# Nanobody substitutions against a Bifidobacterium phage tail protein

An arginine in a loop near the end of the target chain marks this site, with a proline beside it. The target is a phage tail protein from Bifidobacterium, possibly a single domain of it, and the binder is a nanobody.

Target sequence: MSDVVSAVVYPGKLNLTAQQFEQIFGWQFSANTRVEATSPIVEWEDKKPTDKKKLFDGKPAYEARGLEAAALDPTTGEHELQVKGVKVRVRQPVSIPRWTAFVPEGNVTVTFSAFNGTLNCSVLVDNLVPVQRPQAK

Starting binder: EVKLVESGGGLVQPGGSLRLSCAASGSILNFLIIGWYRQTPGKQRDLVADIIGRFRKSYGDSVKGRFTISRDNTKNTVYLQMNSLKPEDTAVYYCYGVSYDRKVYWGQGTQVTVSS

Modelled complex:
Amino acid sequence: MSDVVSAVVYPGKLNLTAQQFEQIFGWQFSANTRVEATSPIVEWEDKKPTDKKKLFDGKPAYEARGLEAAALDPTTGEHELQVKGVKVRVRQPVSIPRWTAFVPEGNVTVTFSAFNGTLNCSVLVDNLVPVQRPQAK
Amino acid sequence: EVKLVESGGGLVQPGGSLRLSCAASGSILNFLIIGWYRQTPGKQRDLVADIIGRFRKSYGDSVKGRFTISRDNTKNTVYLQMNSLKPEDTAVYYCYGVSYDRKVYWGQGTQVTVSS
Repeated sequence: MSDVVSAVVYPGKLNLTAQQFEQIFGWQFSANTRVEATSPIVEWEDKKPTDKKKLFDGKPAYEARGLEAAALDPTTGEHELQVKGVKVRVRQPVSIPRWTAFVPEGNVTVTFSAFNGTLNCSVLVDNLVPVQRPQAK
Repeated sequence: EVKLVESGGGLVQPGGSLRLSCAASGSILNFLIIGWYRQTPGKQRDLVADIIGRFRKSYGDSVKGRFTISRDNTKNTVYLQMNSLKPEDTAVYYCYGVSYDRKVYWGQGTQVTVSS
């Protein structure tokens, strides 16, 4: 066994508005199943989860498991490219229907970290809103 | 308090061209979606074209290939270039926007008439 500890926690952090997030990344989030983000992220002690909510800037957060990030091809604006290795977290419990693209609302914190030589990205948003046109009238 | 004001409507012959403008009283970067619907008498408003986020343009099937949406962020204006106009394009064209806080804004509309 090789227990190579190459993990350097690299807390690259961007605090953005939703507008800035759109300009810099332009990612949209969707899933092929309904996503329920109803269980708060909790603290771990002795490699076991606890009942204590983990705090992100003093507030709890929820993991939206199953949401995938996509970017539009900047050449055409039409073809979507999957962005792998992105975790999506929200400030409030949400239920997100499948097949609908969502974008951030409010504040967005993008955190990059390296773990075991792999770059990881998390996107913590105040809220997610559907990319949805108004009904006429 | 954001307002959208359309301009550039009018009477044009079939095959002609027209350019609509929609000026926003605030920054158009505050809009998740900005674009155009149109309405003919007795029908619901139909999507003409819009821009979602940074790059994503969408067009109604009947205008694809003939109309082009664009925006100028420094002028807080979105444009609709309408080429190869047909009588069926006759409608009131409404600028609309959906902000990142989910508010919906509509302009007052501008009449486009395509007639011989």

All structures and outcomes here are computed predictions, untested by experiment. Numbering runs sequentially along each chain and follows no antibody scheme.

That arginine, target Arg133, initially meets binder Ile33, Leu47, Asp50 and Ser58, while target Pro134 lies among binder Tyr96, Val98, Val104 and Trp106. The binder also reaches a helical patch around target Glu22 and strand residues including Leu72. Each variant is built on the baseline, the best design so far.

## Isoleucine 33 to leucine, serine 58 to aspartate, tyrosine 96 to tryptophan

With these substitutions, predicted binding comes out weaker than for the starting baseline. Originally, binder Ile33 rests against target Arg133, Ser58 hydrogen-bonds to that arginine, and Tyr96 meets target Pro134. The variant cannot be placed reliably, so its contacts cannot show which change matters.

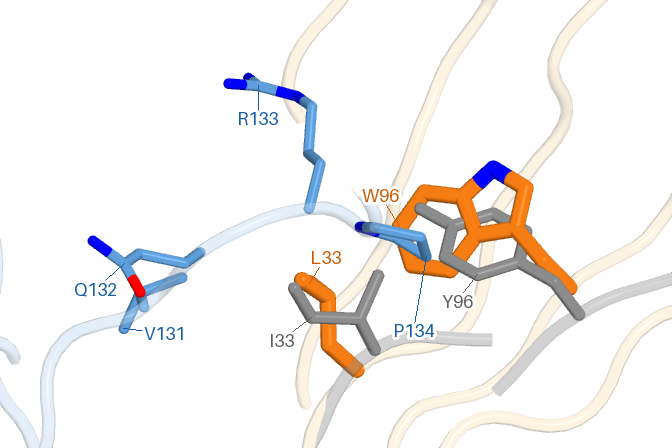
Isoleucine 33 to leucine and tyrosine 96 to tryptophan near target Arg133 and Pro134, with old side chains gray, new ones orange and target residues blue. The close-ups each come from a single predicted structure, whose polar contacts are dashed; a bond that most other predictions lack is treated as absent in the text.

## Tyrosine 96 to aspartate

All told, the Asp96 variant is predicted to bind more weakly. In CDR3, Tyr96 offers target Pro134 an aromatic ring, a common partner for proline. A small, charged aspartate probably cannot replace that surface, though its position is uncertain.

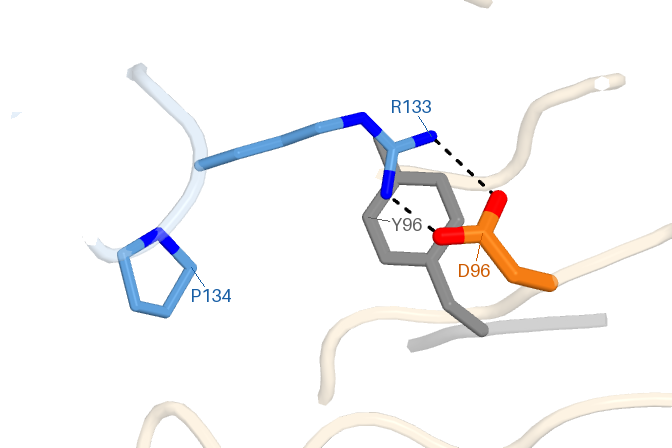
Tyrosine 96 to aspartate, beside target Arg133 and Pro134.

## Aspartate 50 to glutamate

A quick pass on aspartate 50 to glutamate suggests that it badly hurts predicted binding. Asp50 in CDR2 forms a salt bridge with target Arg133, and the variant yields no trustworthy complex. Glutamate keeps the charge but is one carbon longer, which suggests that this pairing depends on reach.

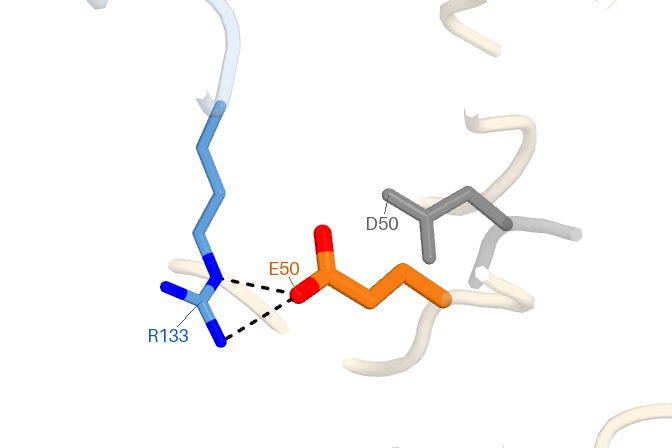
Aspartate 50 to glutamate, with target Arg133.

## Isoleucine 33 to tryptophan

Against the target, the Trp33 variant is predicted to perform far worse than the baseline. Ile33 in CDR1 lies along target Arg133. A bulky indole may crowd the arginine and its other partners, but there is no dependable structure to confirm this. The starting design remains the baseline.

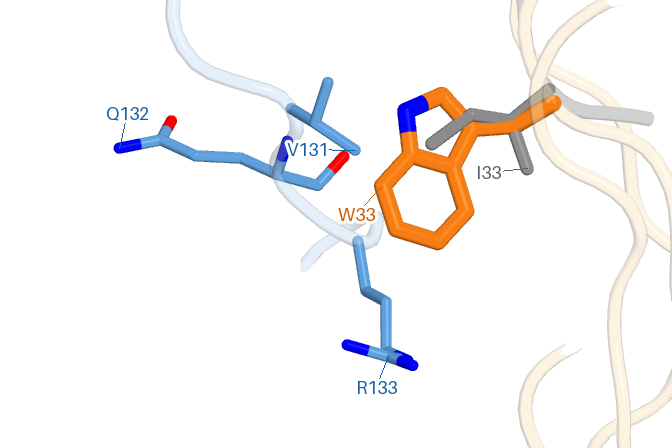
Isoleucine 33 to tryptophan, near target Val131, Gln132 and Arg133.

## Phenylalanine 55 to asparagine

Changing phenylalanine 55 to asparagine is expected to make binding much tighter. This CDR2 position trades contact with target Pro74 for contact with Leu72. Its neighbours gain hydrogen bonds to the target backbone: binder Arg54 to Ile24 and Phe25, and binder Arg56 to Ala70. The smaller side chain may let the loop settle more closely, so that much of the benefit arrives through adjacent residues. This variant becomes the baseline.

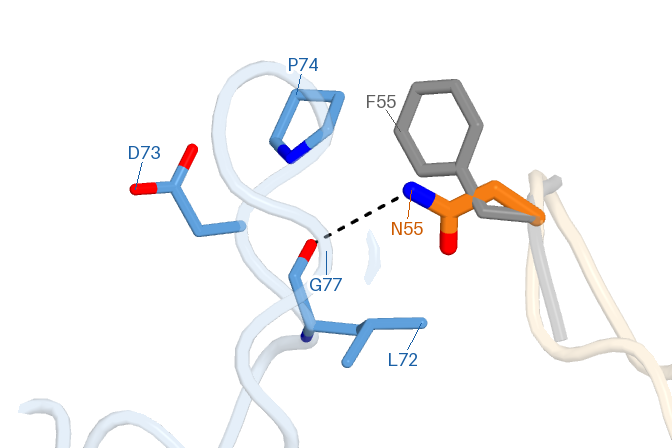
Phenylalanine 55 to asparagine, near target Leu72 and Pro74.

## Leucine 32 to tryptophan, glycine 53 to alanine, tyrosine 100 to asparagine

Given these substitutions, the binder is predicted to bind far worse. In the baseline, Leu32 contacts target Val103, Gly53 grazes target Glu22, and Tyr100 covers target Ala18, Gln19 and Glu22. Added bulk at the first two positions or loss of the ring could be responsible, but the variant's placement is unresolved.

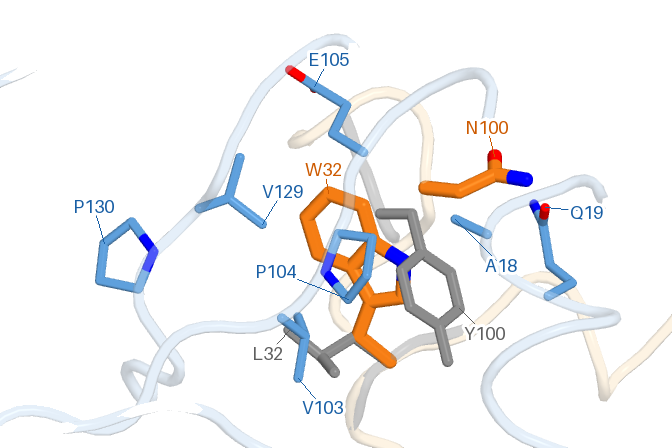
Leucine 32 to tryptophan and tyrosine 100 to asparagine, overlaid on the earlier pose near target Ala18, Gln19 and Val103.

## Leucine 29 to threonine, leucine 32 to methionine, tyrosine 96 to tryptophan

With Thr29, Met32 and Trp96, computed binding comes out far weaker than for the baseline. In CDR1, Leu29 only brushes target Gln19 and Gln23, while Leu32 sits against target Val103. Both change along with the ring next to target Pro134, and no reliable arrangement emerges to help divide the loss among them.

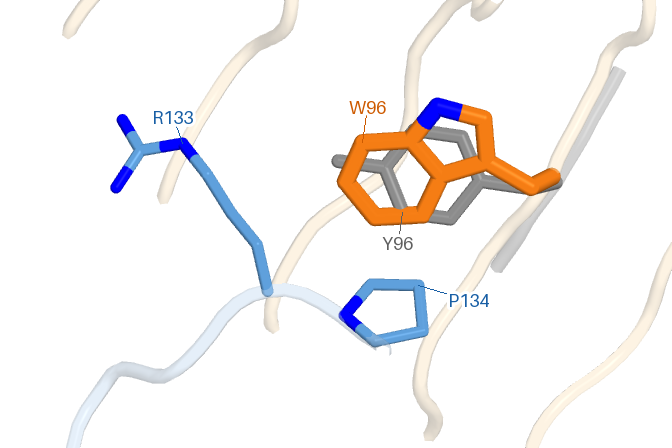
Tyrosine 96 to tryptophan, beside target Arg133 and Pro134.

## Isoleucine 33 to arginine, isoleucine 52 to histidine, arginine 56 to histidine

All told, this variant is predicted to bind far more weakly. Binder Ile33 and Ile52 provide nonpolar contact to target Arg133 and Val131, and binder Arg56 reaches target Gln28, Ala70 and Leu72. The new contacts are unknown. Arg33 could repel the target arginine, and the histidines may lack the nonpolar character or reach of the residues they replace.

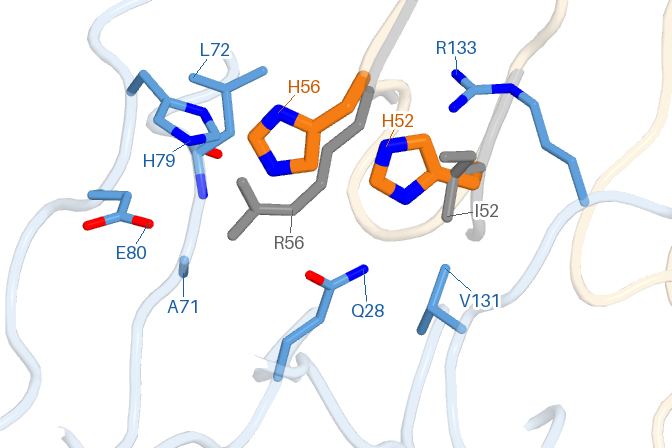
Arginine 56 to histidine and isoleucine 52 to histidine, overlaid on the earlier pose near target Gln28, Leu72 and Val131.

## Tyrosine 100 to leucine

On a quick pass, tyrosine 100 to leucine seems to hurt modelled binding severely. The CDR3 tyrosine lies across target Ala18, Gln19 and Glu22, whereas leucine keeps no lasting contact. This helical surface appears to need a broad, flat ring more than it needs hydrophobicity alone.

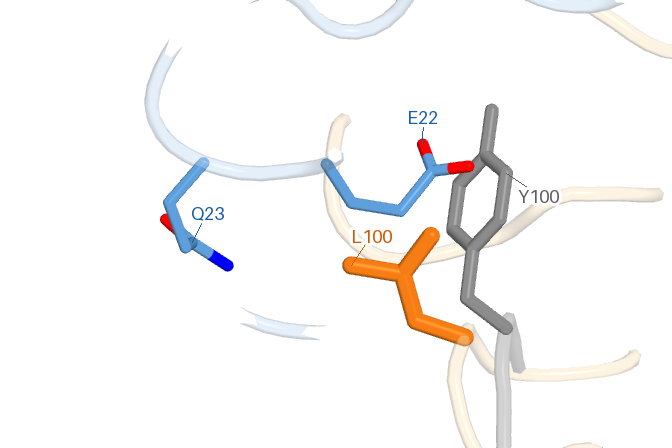
Tyrosine 100 to leucine near target Glu22 and Gln23, with the old binder overlaid on the new pose.

## Asparagine 30 to glycine

Against the target, the Gly30 variant is predicted to perform on par with the baseline. Either residue at this CDR1 position only skims target Gln19, so the side chain probably contributes little. Binder Arg56 gains a hydrogen bond to the backbone of target Gly26 without evident net benefit, and the substitution is not kept.

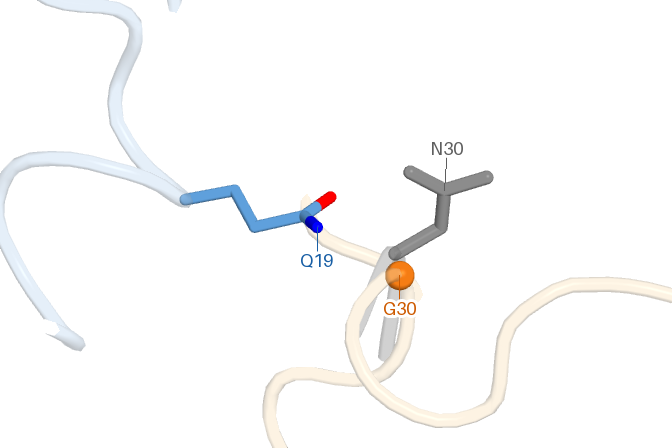
Asparagine 30 to glycine, beside target Gln19.

## Arginine 54 to tyrosine, arginine 56 to proline, tyrosine 96 to isoleucine

Adding these substitutions is expected to make binding much weaker. They remove the CDR2 side chains that hydrogen-bond to the target backbone at Gln23, Ile24, Phe25 and Ala70, along with a ring beside target Pro134. Proline may also distort the loop. With the complex poorly defined, no single cause stands out.

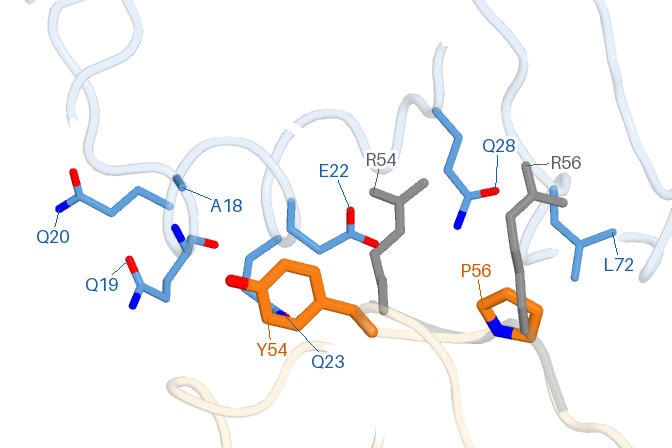
Arginine 54 to tyrosine and arginine 56 to proline, overlaid on the earlier pose near target Glu22, Gln23, Gln28 and Leu72.

## Arginine 54 to lysine, tyrosine 100 to phenylalanine

If the binder is given Lys54 and Phe100, it is predicted to bind better. Lys54 keeps the hydrogen bond from its backbone to target Glu22 and still touches Gln23 and Gly26, though arginine's bonds to the target backbone drop away. Phe100 covers the same helical patch as tyrosine, suggesting that the hydroxyl is dispensable.

Binder Arg56 gains a bond to the backbone of target Gly26, but that also appears in the neutral Gly30 variant, so the contacts do not clearly explain the improvement. Both substitutions enter the baseline, with neither credited alone.

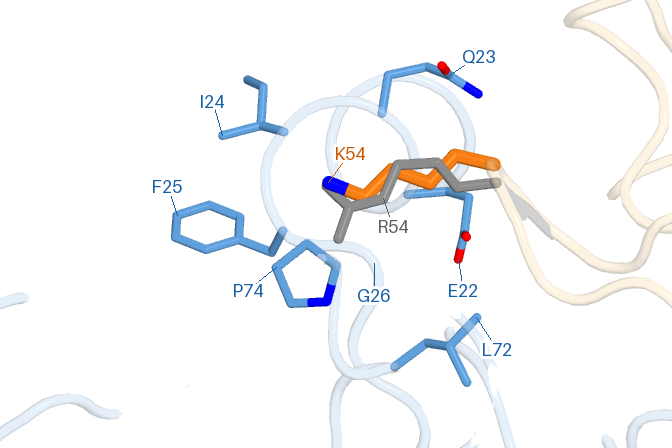
Arginine 54 to lysine, near target Glu22 through Gly26.

## Isoleucine 33 to asparagine, aspartate 50 to glutamine

With Asn33 and Gln50, predicted binding comes out far weaker than for the baseline. Gln50 loses the salt bridge to target Arg133, and binder positions 33, 47 and 58 also let go of that arginine. New hydrogen bonds, from Asn33 to the backbone of target Gln132 and from the binder's Leu29 backbone to target Gln19, do not compensate. The likely cost is the breakup of the whole cluster around Arg133.

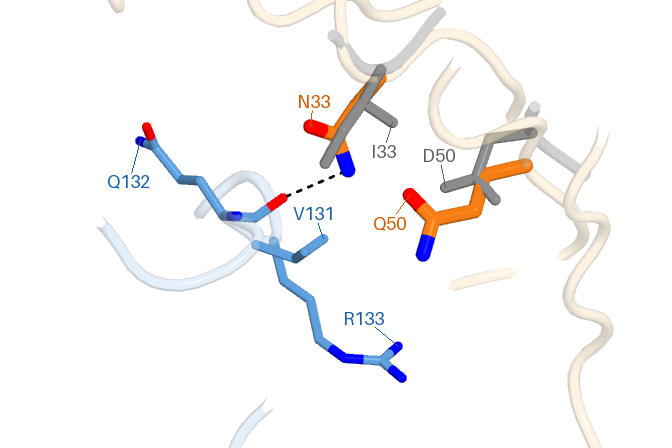
Isoleucine 33 to asparagine and aspartate 50 to glutamine, near target Gln132 and Arg133.

## Arginine 56 to glutamine

All told, the Gln56 variant is predicted to bind far more weakly. In this baseline, Arg56 forms a salt bridge with target Glu80, hydrogen-bonds to the target backbone at Gly26 and Ala70, and lies against Gln28 and Leu72. Glutamine retains only Leu72 contact and a hydrogen bond to Gln28, while binder Asn55 loses Leu72. A shorter, neutral side chain apparently cannot span the site.

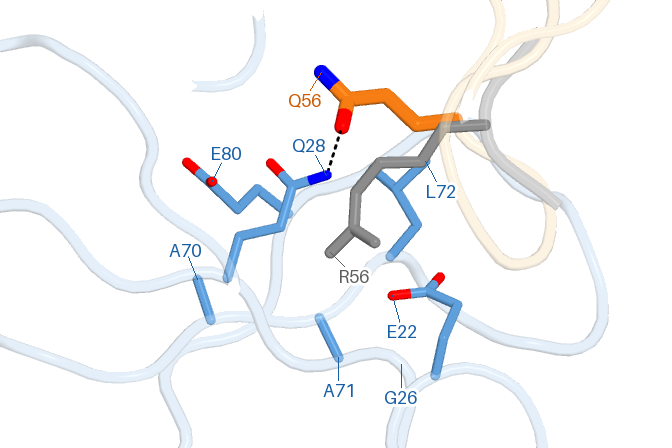
Arginine 56 to glutamine, among target Gly26, Gln28, Ala70, Leu72 and Glu80.

## Arginine 56 to glutamate

A quick pass on arginine 56 to glutamate points to a large loss in predicted binding. Glu56 leaves arginine's partners and hydrogen-bonds to target His79, plausibly because target Glu80 repels it. The disturbance extends along CDR2, where Lys54 no longer rests on target Gln23, nor Asn55 on target Leu72.

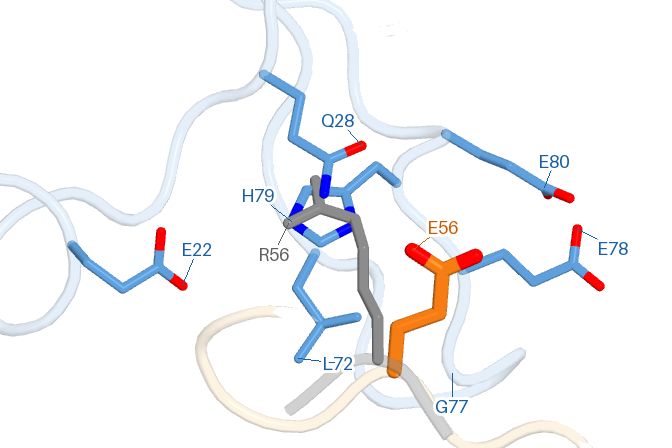
Arginine 56 to glutamate, near target Leu72, His79 and Glu80.

## Tyrosine 96 to tryptophan

Against the target, the Trp96 variant is predicted to perform worse than the baseline. Now tried alone, tryptophan keeps contact with target Pro134 and also reaches Arg133. These contacts do not explain the loss, although the larger ring might disturb the arginine's fit. Tyr96 stays.

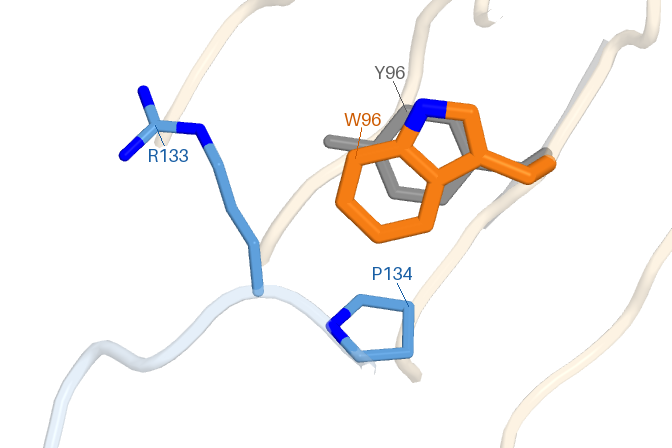
Tyrosine 96 to tryptophan, with target Arg133 and Pro134.

## Phenylalanine 31 to leucine, lysine 57 to isoleucine, arginine 102 to glutamine

Adding these substitutions should make modelled binding tighter. In CDR3, Gln102 gives up arginine's salt bridge with target Glu105, stays against target Val129 and gains a hydrogen bond to the backbone of target Pro130. That exchange may help. Binder positions 31 and 57 have no persistent target contact before or after, but could influence loop shape, so the credit belongs to the group. All three join the baseline.

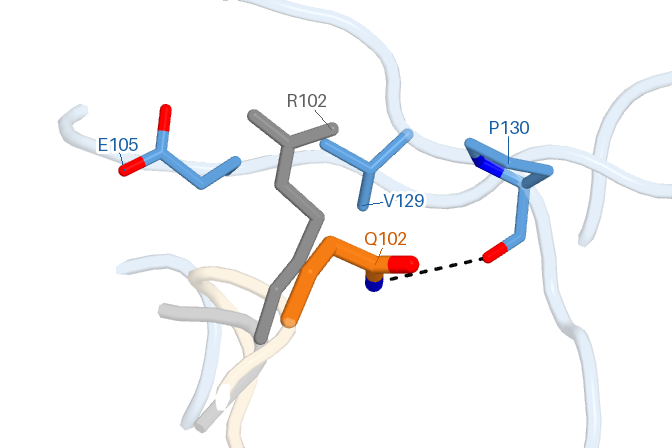
Arginine 102 to glutamine, near target Glu105, Val129 and Pro130.

## Arginine 56 to asparagine

If the binder is given Asn56, it is expected to bind far worse. The variant has no well-defined position on the target. Asparagine is uncharged and even shorter than glutamine, so it probably cannot link target Glu80 with the backbone at Gly26 and Ala70. Arg56 stays.

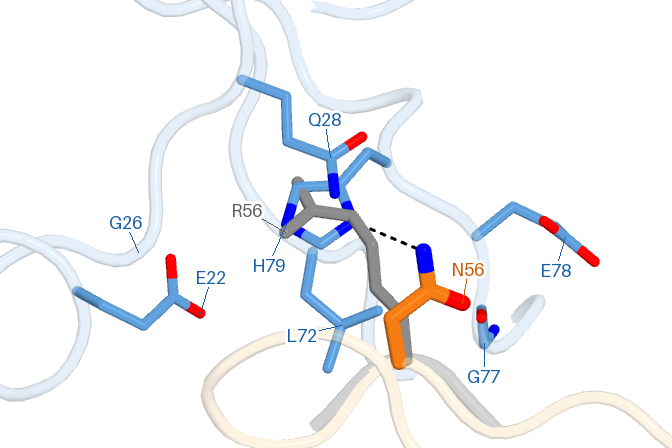
Arginine 56 to asparagine, near target Gly26, Gln28, Leu72 and His79.

## The resulting design

The best design is predicted to bind far better than the start. It carries phenylalanine 31 to leucine, arginine 54 to lysine, phenylalanine 55 to asparagine, lysine 57 to isoleucine, tyrosine 100 to phenylalanine and arginine 102 to glutamine.

Final binder: EVKLVESGGGLVQPGGSLRLSCAASGSILNLLIIGWYRQTPGKQRDLVADIIGKNRISYGDSVKGRFTISRDNTKNTVYLQMNSLKPEDTAVYYCYGVSFDQKVYWGQGTQVTVSS

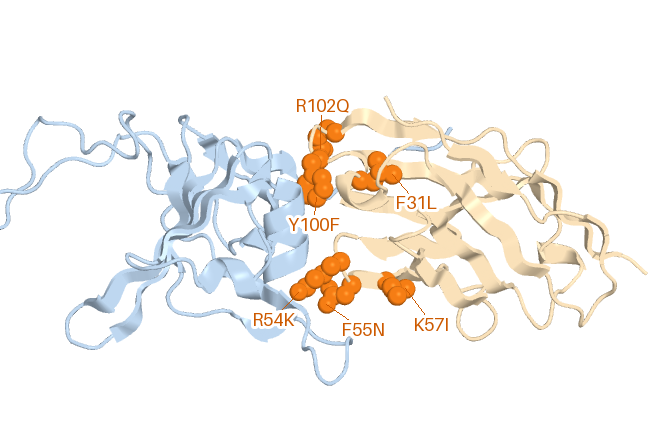
The whole final complex, with the target pale blue, the binder pale orange and side chains that differ from the start as orange spheres.

## What this target wants from a binder

The predictions favor two charged anchors on the binder. A short, acidic Asp50 holds target Arg133, supported by binder Leu47 and Ser58, and a long, basic Arg56 reaches target Glu80 and nearby backbone. They also favor aromatic rings, with Tyr96 against target Pro134 and Phe100 across the helix at target Ala18, Gln19 and Glu22.

A small, polar Asn55 beside target Leu72 is strongly preferred to phenylalanine, and no variant that replaces binder Ile33 matches its baseline. Lys54 with Phe100, and Gln102 with Leu31 and Ile57, are favored as groups.

The predictions argue against lengthening Asp50, replacing Arg56 with a shorter neutral or acidic residue, putting tryptophan at binder position 33 or 96, and removing the ring at position 96 or 100.